Interviewer: The starting design is a nanobody against 5-formyltetrahydrofolate cyclo-ligase from Glycomyces, numbered sequentially along each chain.

Target: MHESKRAARRALLEARTAMPGAARAAADVATWKSLRDFLIEAVDEGATVAAYRPFGAEPGSALEPELPERLAVVYRVIVPVLLPDNDLAWERVSGETAQEEPGRPEPEQAGGPPRIEDAAAVIVPGLAVSHDGMRLGRGGGSYDRALARVGPGVPVVALLRDGEFGVEVPAEPHDRPVTGVITPSKGFVSLR

Starting nanobody: QVQLQESGGGLVQAGGSLRLSCAASGRTEDVLIVGWFRKAPGKEREFVAAINLFSGVTYYADSVKGRFAFSRDNAKNTVYLQMNSLKPEDTAVYYCVADYVDPGTDFKEEDFDYWGQGTQVTVSS

Predicted structure:
Amino acid sequence: MHESKRAARRALLEARTAMPGAARAAADVATWKSLRDFLIEAVDEGATVAAYRPFGAEPGSALEPELPERLAVVYRVIVPVLLPDNDLAWERVSGETAQEEPGRPEPEQAGGPPRIEDAAAVIVPGLAVSHDGMRLGRGGGSYDRALARVGPGVPVVALLRDGEFGVEVPAEPHDRPVTGVITPSKGFVSLR
Amino acid sequence: QVQLQESGGGLVQAGGSLRLSCAASGRTEDVLIVGWFRKAPGKEREFVAAINLFSGVTYYADSVKGRFAFSRDNAKNTVYLQMNSLKPEDTAVYYCVADYVDPGTDFKEEDFDYWGQGTQVTVSS
């Protein structure tokens, strides 16, 4: 089980890395359009959206500005911070470009650190999603722990490349399925 | 299809320092974890340290905590392991390892598909 998941993850990651740059860029534009359209319908302007900062060849990796900053134009965006125990904390995406002035007191932070429980929508990375919504991640289990804290009825949407939806994914007990996927060619596909 | 090149090994007196380097080449865009294992004579290979290249989170075996530290140069696709306060029991061949997949926090040999050739570290008493 563990070794077969590792082999599947490696193969999927190698396929993504082999994708030509122009194809990656086109896929990311199509994915962005579908994500934007989904969020307009799913959540209010200013709502908290949990998203991710693309790593390597992940969906969104060819976007400029980066995916979290694009979303932050409209939404309150939080992104994960990996902890040493592989759990996730969350931080707000800073869009502020104001320079700190010497001697001016910093405003007090209100409300404590951001939490995924506050999200009105959750946008997740993944390598594959099965037809029943089971997500194959990059290992470590961090998103599975974080998704357990997401409220009922909150959309959880994985961003994928074409061919990555409908792949069989072994489920663990208590794994939370995603509620939808976005692929470049099909756009948003609801799973619930 | 990742190649790893170690350097920086050598002979040092107990209490001394060395800095190991691991340079990655090939299909490195999705390399997520880089680490070190070591093989001492008469012992099994053992985990030494790892770094998640996306998050910057580092992990150390208990035997090296507080003495070994990572740093990196992203422009050169290179990580460094600073080894301070070296002891004779640190004598080993040190292998750079890498993988695309997050192995969690329990690092085993089988979690890493890519291995360097090894660099000898010898700590004399």

How does it sit?

Designer: All structures and binding effects here come from computation, and none has been measured. In the binder's CDR1, Glu29 and Asp30 form salt bridges with target Arg24 and Arg138. CDR2 rests against target Arg53, Phe55, Leu82 and Pro84. CDR3 follows the target helix bearing Arg6, Arg9 and Arg10, while its Asp102 bonds to the backbone of target Arg138 and Gly140. Each step is compared with the baseline, the best design so far.

Interviewer: How does Arg27Lys + Val31Leu + Tyr59Arg look for binding?

Designer: Poor; predicted binding deteriorates. The CDR1 positions only graze the target either way. In CDR2, Tyr59 lies against target Pro84 and hydrogen-bonds to Asn86, and arginine keeps neither contact, a plausible cause.

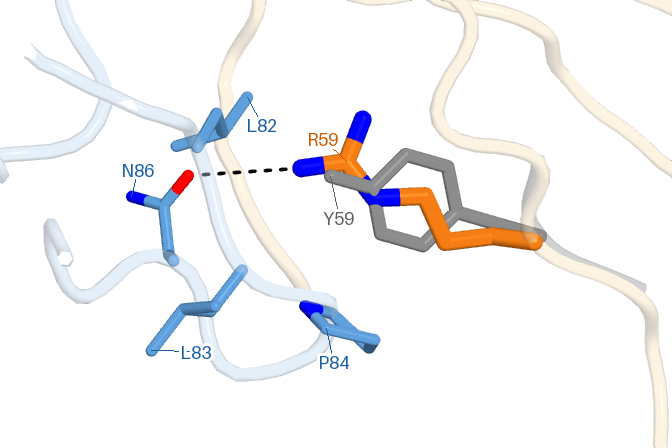
Tyr59Arg near target Leu82, Pro84 and Asn86, with the old side chain gray, the new one orange and target residues blue. Only one of the repeated predictions is pictured each time, with dashes for its possible hydrogen bonds; the text goes by what most predictions agree on, which may be fewer bonds.

Interviewer: Does Ser55Ile + Tyr100Glu help or hurt?

Designer: It hurts badly in the prediction, leaving no reliable pose. Binder Ser55 sits against target Leu82, and Tyr100 against target Arg10, Leu13 and Glu14. Isoleucine might crowd its site, but the mutations cannot be separated.

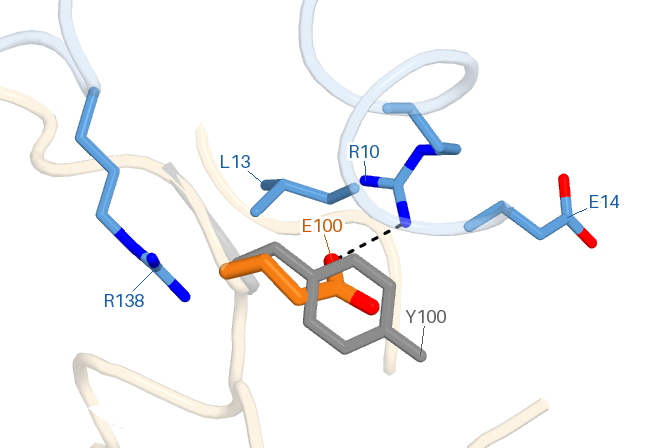
Tyr100Glu with target Arg10, Leu13, Glu14 and Arg138.

Interviewer: Which binds more strongly, Val101Gln + Asp113Glu or the baseline?

Designer: The variant is predicted to, and becomes the baseline. In CDR3, valine merely touches target Arg9, whereas glutamine hydrogen-bonds to it and to the Arg6 backbone, probably explaining the gain. Glu113 keeps the salt bridge to target Arg10, but loses Arg6 and approaches the like-charged Glu14.

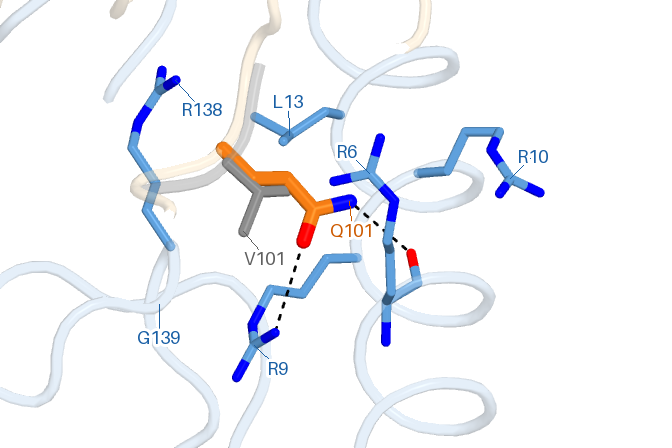
Val101Gln among target Arg6, Arg9, Arg10 and Arg138.

Interviewer: How does Tyr100Val + Gln101Glu alter recognition?

Designer: Predicted recognition worsens. Val100 preserves tyrosine's contacts with target Leu13 and Arg138. Glu101 gains salt bridges to target Arg6 and Arg9, but cannot donate glutamine's hydrogen bond to the Arg6 backbone, which may matter more.

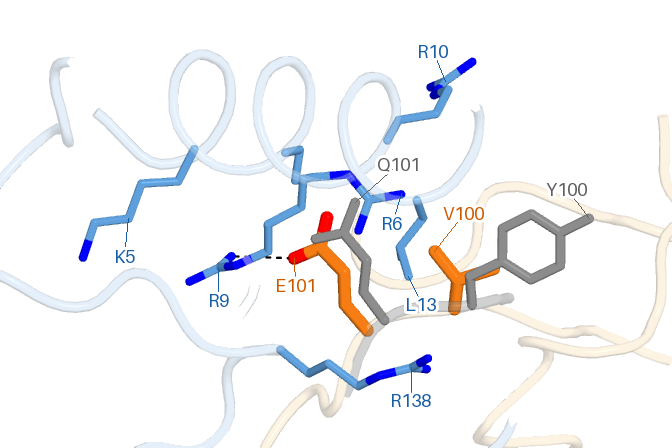
Tyr100Val + Gln101Glu beside target Arg6, Arg9, Leu13 and Arg138.

Interviewer: What is the outlook for Tyr100Asp + Gln101Val?

Designer: Very poor; predicted binding falls sharply, with no dependable pose. Valine cannot make glutamine's side-chain hydrogen bonds, and aspartate offers target Leu13 little nonpolar surface. Their shares of the loss are unclear.

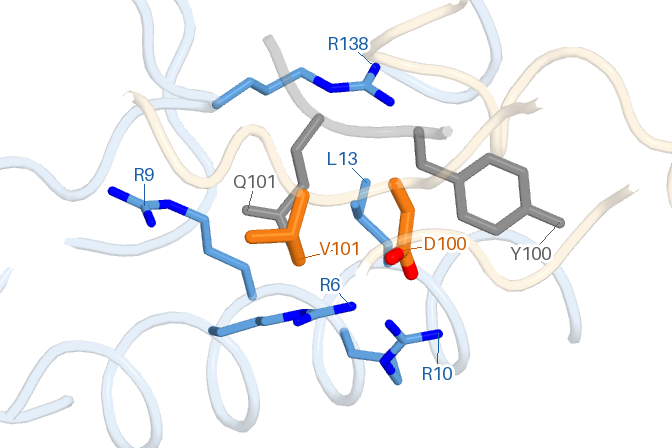
Tyr100Asp + Gln101Val near target Arg6, Arg9 and Leu13.

Interviewer: Does Arg27Tyr + Glu29Leu help or hurt?

Designer: It is expected to hurt greatly. Tyr27 settles against target Thr17, which arginine only brushes. Leu29 touches target Gly56 and Ala57 but gives up the salt bridge to Arg24, a likely cost. Binder Tyr59 also loses its bond to target Asn86.

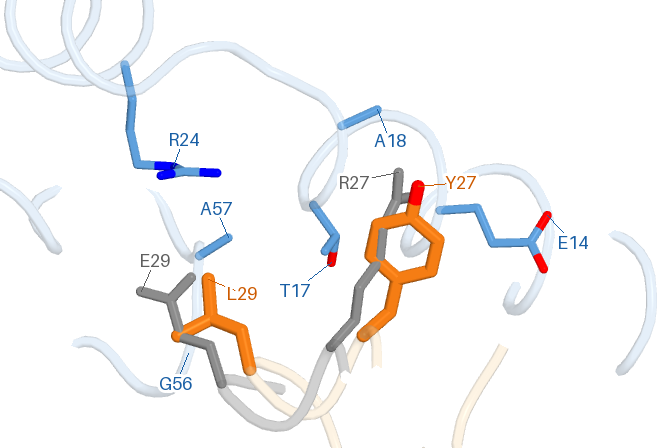
Arg27Tyr + Glu29Leu with target Thr17, Arg24, Gly56 and Ala57.

Interviewer: How does Gly104Asp + Asp111Thr rank against the baseline?

Designer: The baseline is predicted to bind far more strongly. Thr111 keeps the backbone bond to target Arg6, and Asp104, like glycine, scarcely meets the target. However, binder Thr105 leaves target Asp85 and Asn86, so CDR3 may need glycine's flexibility.

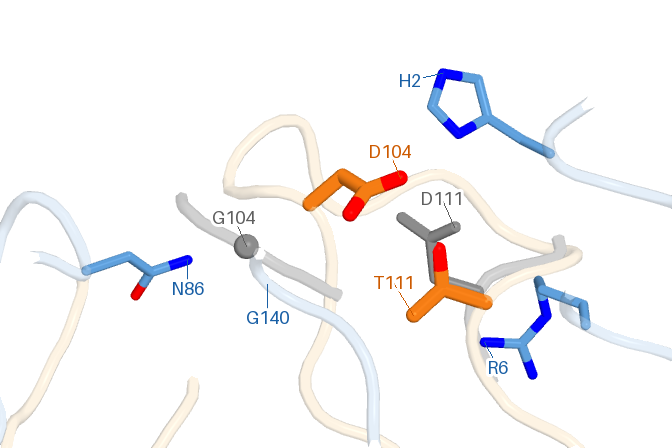
Gly104Asp + Asp111Thr near target His2, Arg6, Asn86 and Gly140.

Interviewer: What does Leu32Met + Ser55Leu + Gly104Leu do to recognition?

Designer: Modelled recognition becomes much worse, with no credible pose. Binder Leu32 normally rests on target Phe55. The other mutations enlarge small residues near target Leu82 and Gly140, so crowding is possible, though unproven.

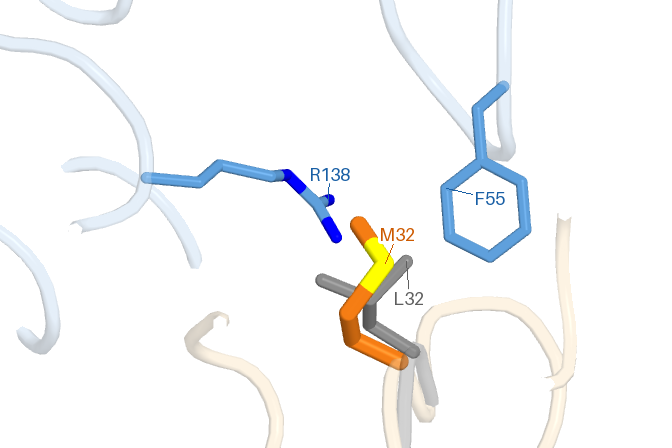
Leu32Met beside target Phe55 and Arg138.

Interviewer: How does Gln101Glu + Asp102Ala + Glu113Asp look?

Designer: Very poor; computed binding deteriorates heavily. Glu101 and Asp113 both gain salt bridges, yet glutamine's bond to the target Arg6 backbone disappears. Ala102 retains the backbone pairing but loses the bond to target Asn86 and the packing against Gly139 and Gly140. Extra charge pairs apparently cannot compensate.

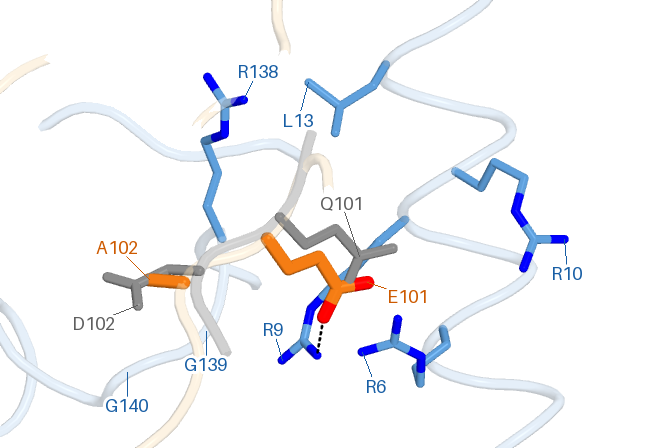
Gln101Glu + Asp102Ala with target Arg6, Arg9, Arg138, Gly139 and Gly140.

Interviewer: Does Leu32Asn + Ser55Gly + Asp102Glu help or hurt?

Designer: Neither; predicted binding is about the same, so the baseline stays. Asn32 and Gly55 loosen their hold on target Phe55 and Leu82, while binder Leu53 and Asn52 move against those residues, perhaps compensating. Glu102 keeps the backbone pairing and hydrogen-bonds to target Ser142 instead of Asn86.

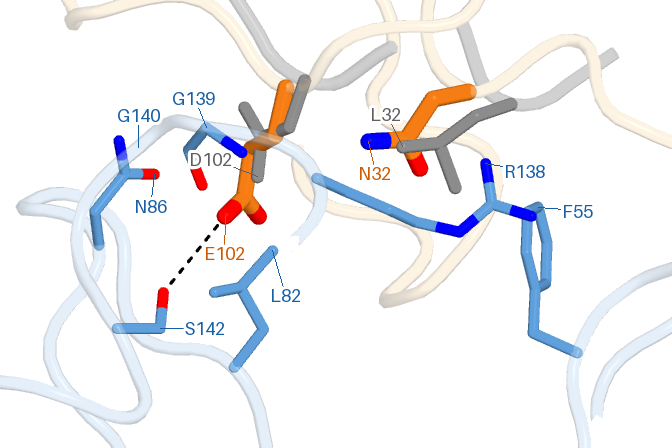
Leu32Asn + Asp102Glu near target Phe55, Asn86, Gly140 and Ser142.

Interviewer: Which is stronger, Gln101Glu + Thr105Gly or the baseline?

Designer: The baseline, by a wide predicted margin. Glu101 pairs with target Arg9 but again lacks the Arg6 backbone bond. Gly105 abandons target Asp85 and Asn86, and binder Tyr59 and Asp102 lose bonds to target Asn86 and Arg138, respectively. Threonine may brace this region.

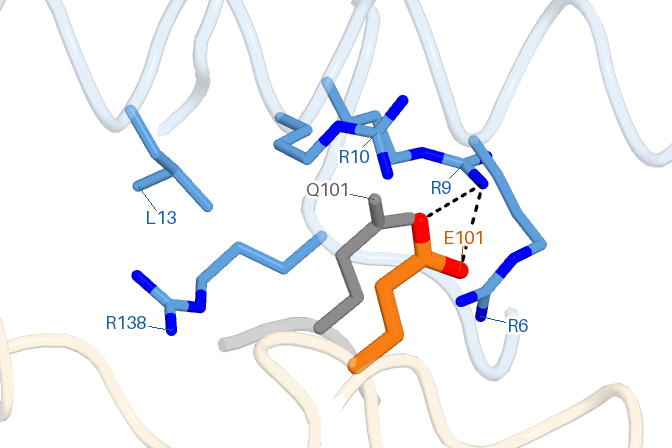
Gln101Glu among target Arg6, Arg9 and Arg138.

Interviewer: How does Val31Gly + Phe54Gly + Glu110Ile alter recognition?

Designer: It worsens drastically in the model, and no trustworthy pose emerges. Binder Phe54 covers target Arg53 and Phe55, Val31 skims Phe55, and Glu110 bonds to target Arg6 through its backbone. The glycines remove packing and may slacken the loops, but the cause is unresolved.

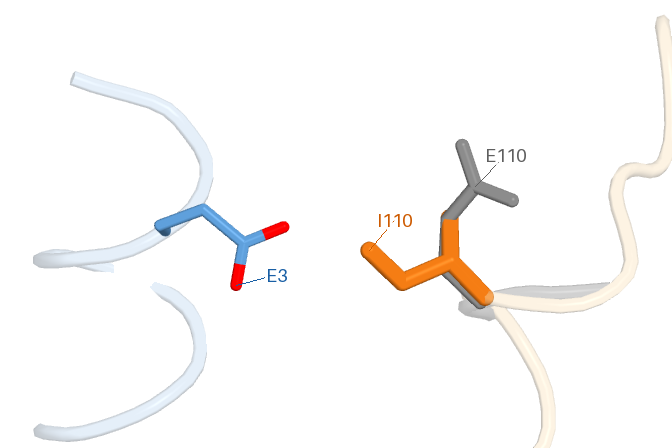
Glu110Ile near target Glu3, with the variant laid onto the earlier design's pose.

Interviewer: How does Gln101Trp + Gly104Gln look for binding?

Designer: Very poor; predicted binding drops steeply and the pose is uncertain. Tryptophan replaces the amide that bonds to target Arg6 and Arg9 with a bulky ring, and position 104 again loses its glycine. Either could be responsible.

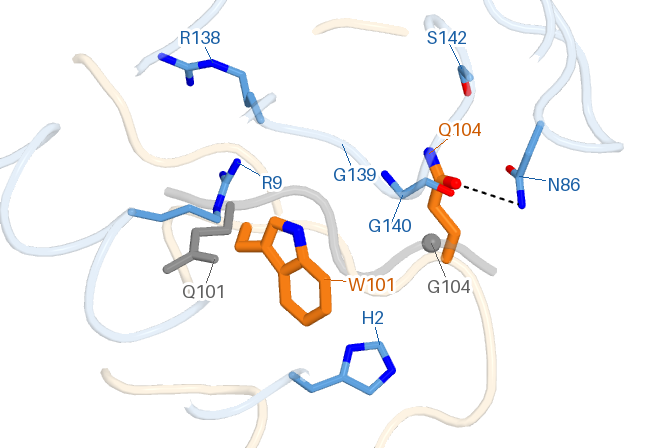
Gln101Trp + Gly104Gln with target Arg9, Asn86, Arg138 and Gly140.

Interviewer: Does Asn52Ile + Val57Trp help or hurt?

Designer: It is predicted to hurt severely. Ile52, like asparagine, hardly reaches target Leu82. Trp57 trades packing on that leucine for a bond to its backbone, and binder Tyr59 shifts from target Asn86 to the Pro84 backbone. The large ring may displace CDR2.

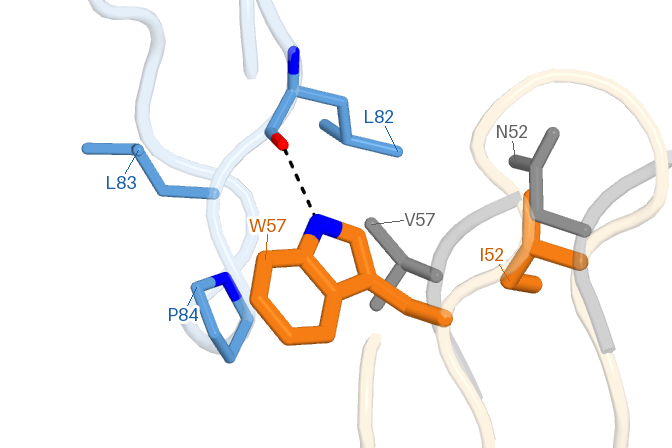
Asn52Ile + Val57Trp beside target Leu82, Leu83 and Pro84.

Interviewer: Where does Phe54Tyr + Gly104Leu rank against the baseline?

Designer: Far below it in predicted strength. Tyr54 stays on target Phe55 and bonds to the Arg53 backbone. Leu104 presses against target Gly140, but binder Val57, Tyr59 and Thr105 lose contacts with target Leu82, Asn86 and Asp85. Replacing Gly104 is again the suspect.

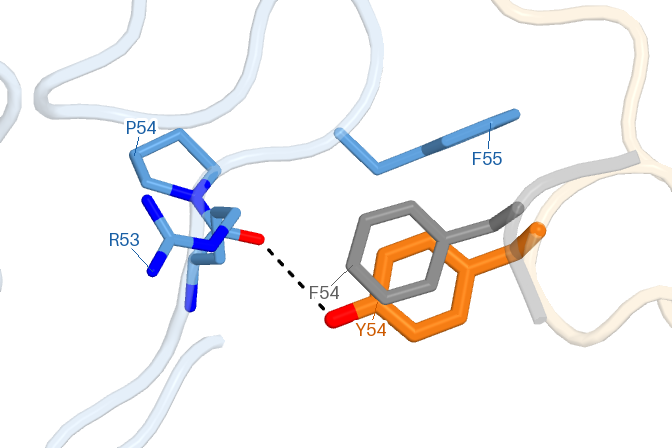
Phe54Tyr with target Arg53, Pro54 and Phe55.

Interviewer: How does Asp30Asn + Phe54Glu change recognition?

Designer: Predicted recognition improves, making this the baseline. Asn30 gives up aspartate's bonds to target Arg138, but keeps the Ala57 backbone bond and gains contacts with Thr17 and Leu13. Glu54 takes over the Arg138 salt bridge and still touches target Phe55, despite the nearby negative Glu58. The mutations may cooperate by handing the charge from CDR1 to CDR2.

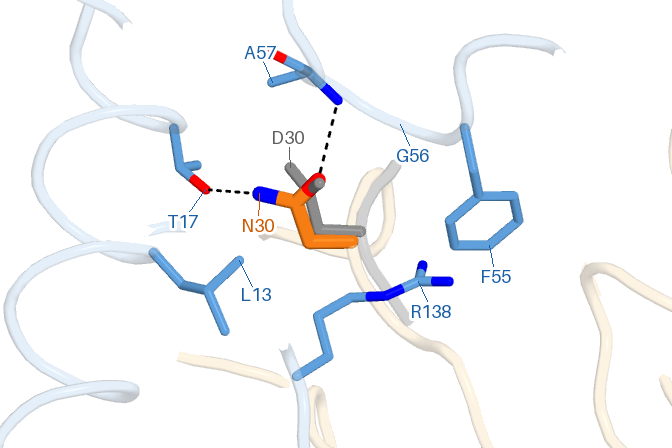
Asp30Asn among target Leu13, Thr17, Ala57 and Arg138.

Interviewer: What is the outlook for Asn52Ala + Tyr100Phe?

Designer: Poor; expected binding weakens. Phe100 extends beyond target Leu13 to Arg6, Arg9 and Arg10, but Ala52 loses the contact asparagine now makes with target Leu82. Binder Glu29 and Asn30 also lose their bonds to target Arg24 and Ala57, which may outweigh the added packing.

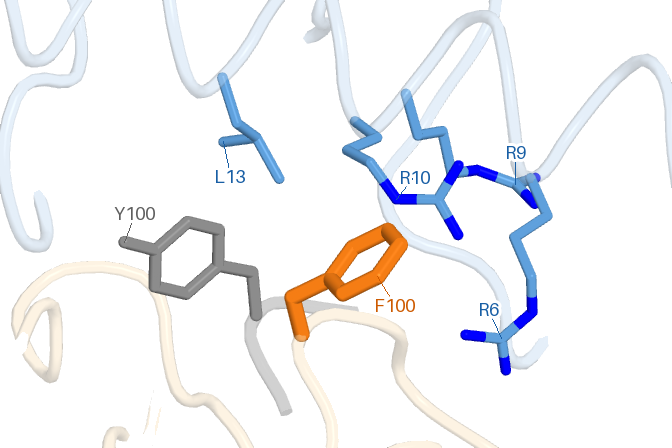
Tyr100Phe beside target Arg6, Arg9, Arg10 and Leu13.

Interviewer: Does Ser55Ala + Tyr100Glu + Glu113Asp help or hurt?

Designer: It helps in the prediction and is kept. Ala55 stays against target Leu82, and the shorter Asp113 pairs with target Arg6 as well as Arg10. Glu100 largely lets go of target Leu13, though its charge may suit that arginine-rich helix. None earns individual credit, but tolerating Glu100 here casts suspicion on Ser55Ile in their earlier pairing.

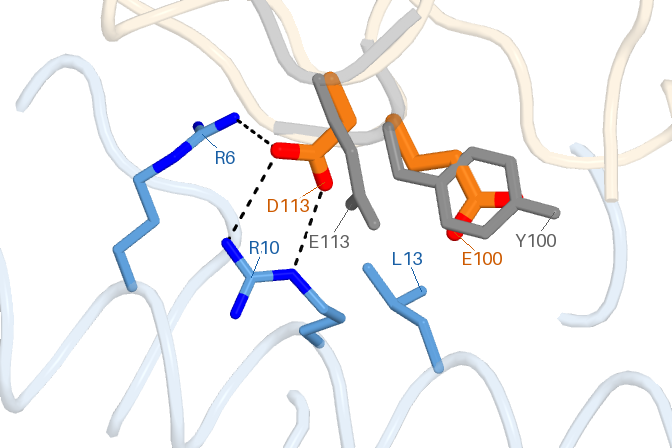
Tyr100Glu + Glu113Asp with target Arg6, Arg10 and Leu13.

Interviewer: Which design is best overall?

Designer: That last one, predicted to bind far better than the start, with a confidently modelled interface. It carries Asp30Asn + Phe54Glu + Ser55Ala + Tyr100Glu + Val101Gln, with position 113 back to aspartate.

Final nanobody: QVQLQESGGGLVQAGGSLRLSCAASGRTENVLIVGWFRKAPGKEREFVAAINLEAGVTYYADSVKGRFAFSRDNAKNTVYLQMNSLKPEDTAVYYCVADEQDPGTDFKEEDFDYWGQGTQVTVSS

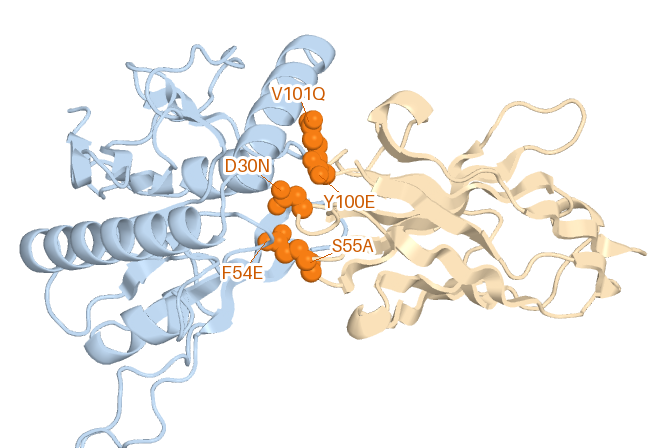
The whole final complex, with the target pale blue, the binder pale orange and side chains that differ from the start as orange spheres.

Interviewer: What does this target want from a binder?

Designer: The predictions favor well-placed acids facing its arginines: binder Glu29 for target Arg24, Glu54 for Arg138, Asp99 for Arg6, and Asp113 for Arg6 and Arg10. They favor neutral amides at binder positions 30 and 101, which can donate hydrogen bonds to the target backbone at Ala57 and Arg6. Every variant with Glu101 fares worse, despite its salt bridges.

Around target Pro84, Asp85 and Asn86, they favor keeping binder Tyr59 and Thr105, with an acid at 102 whose backbone pairs with target Arg138 and Gly140. Against target Leu82, they favor compact residues: binder Asn52, Ala55 and Val57.

They disfavor bulk at binder positions 55, 57 and 101, and every replacement tried for Gly104. Since these mutations all come in combinations, each preference remains an inference.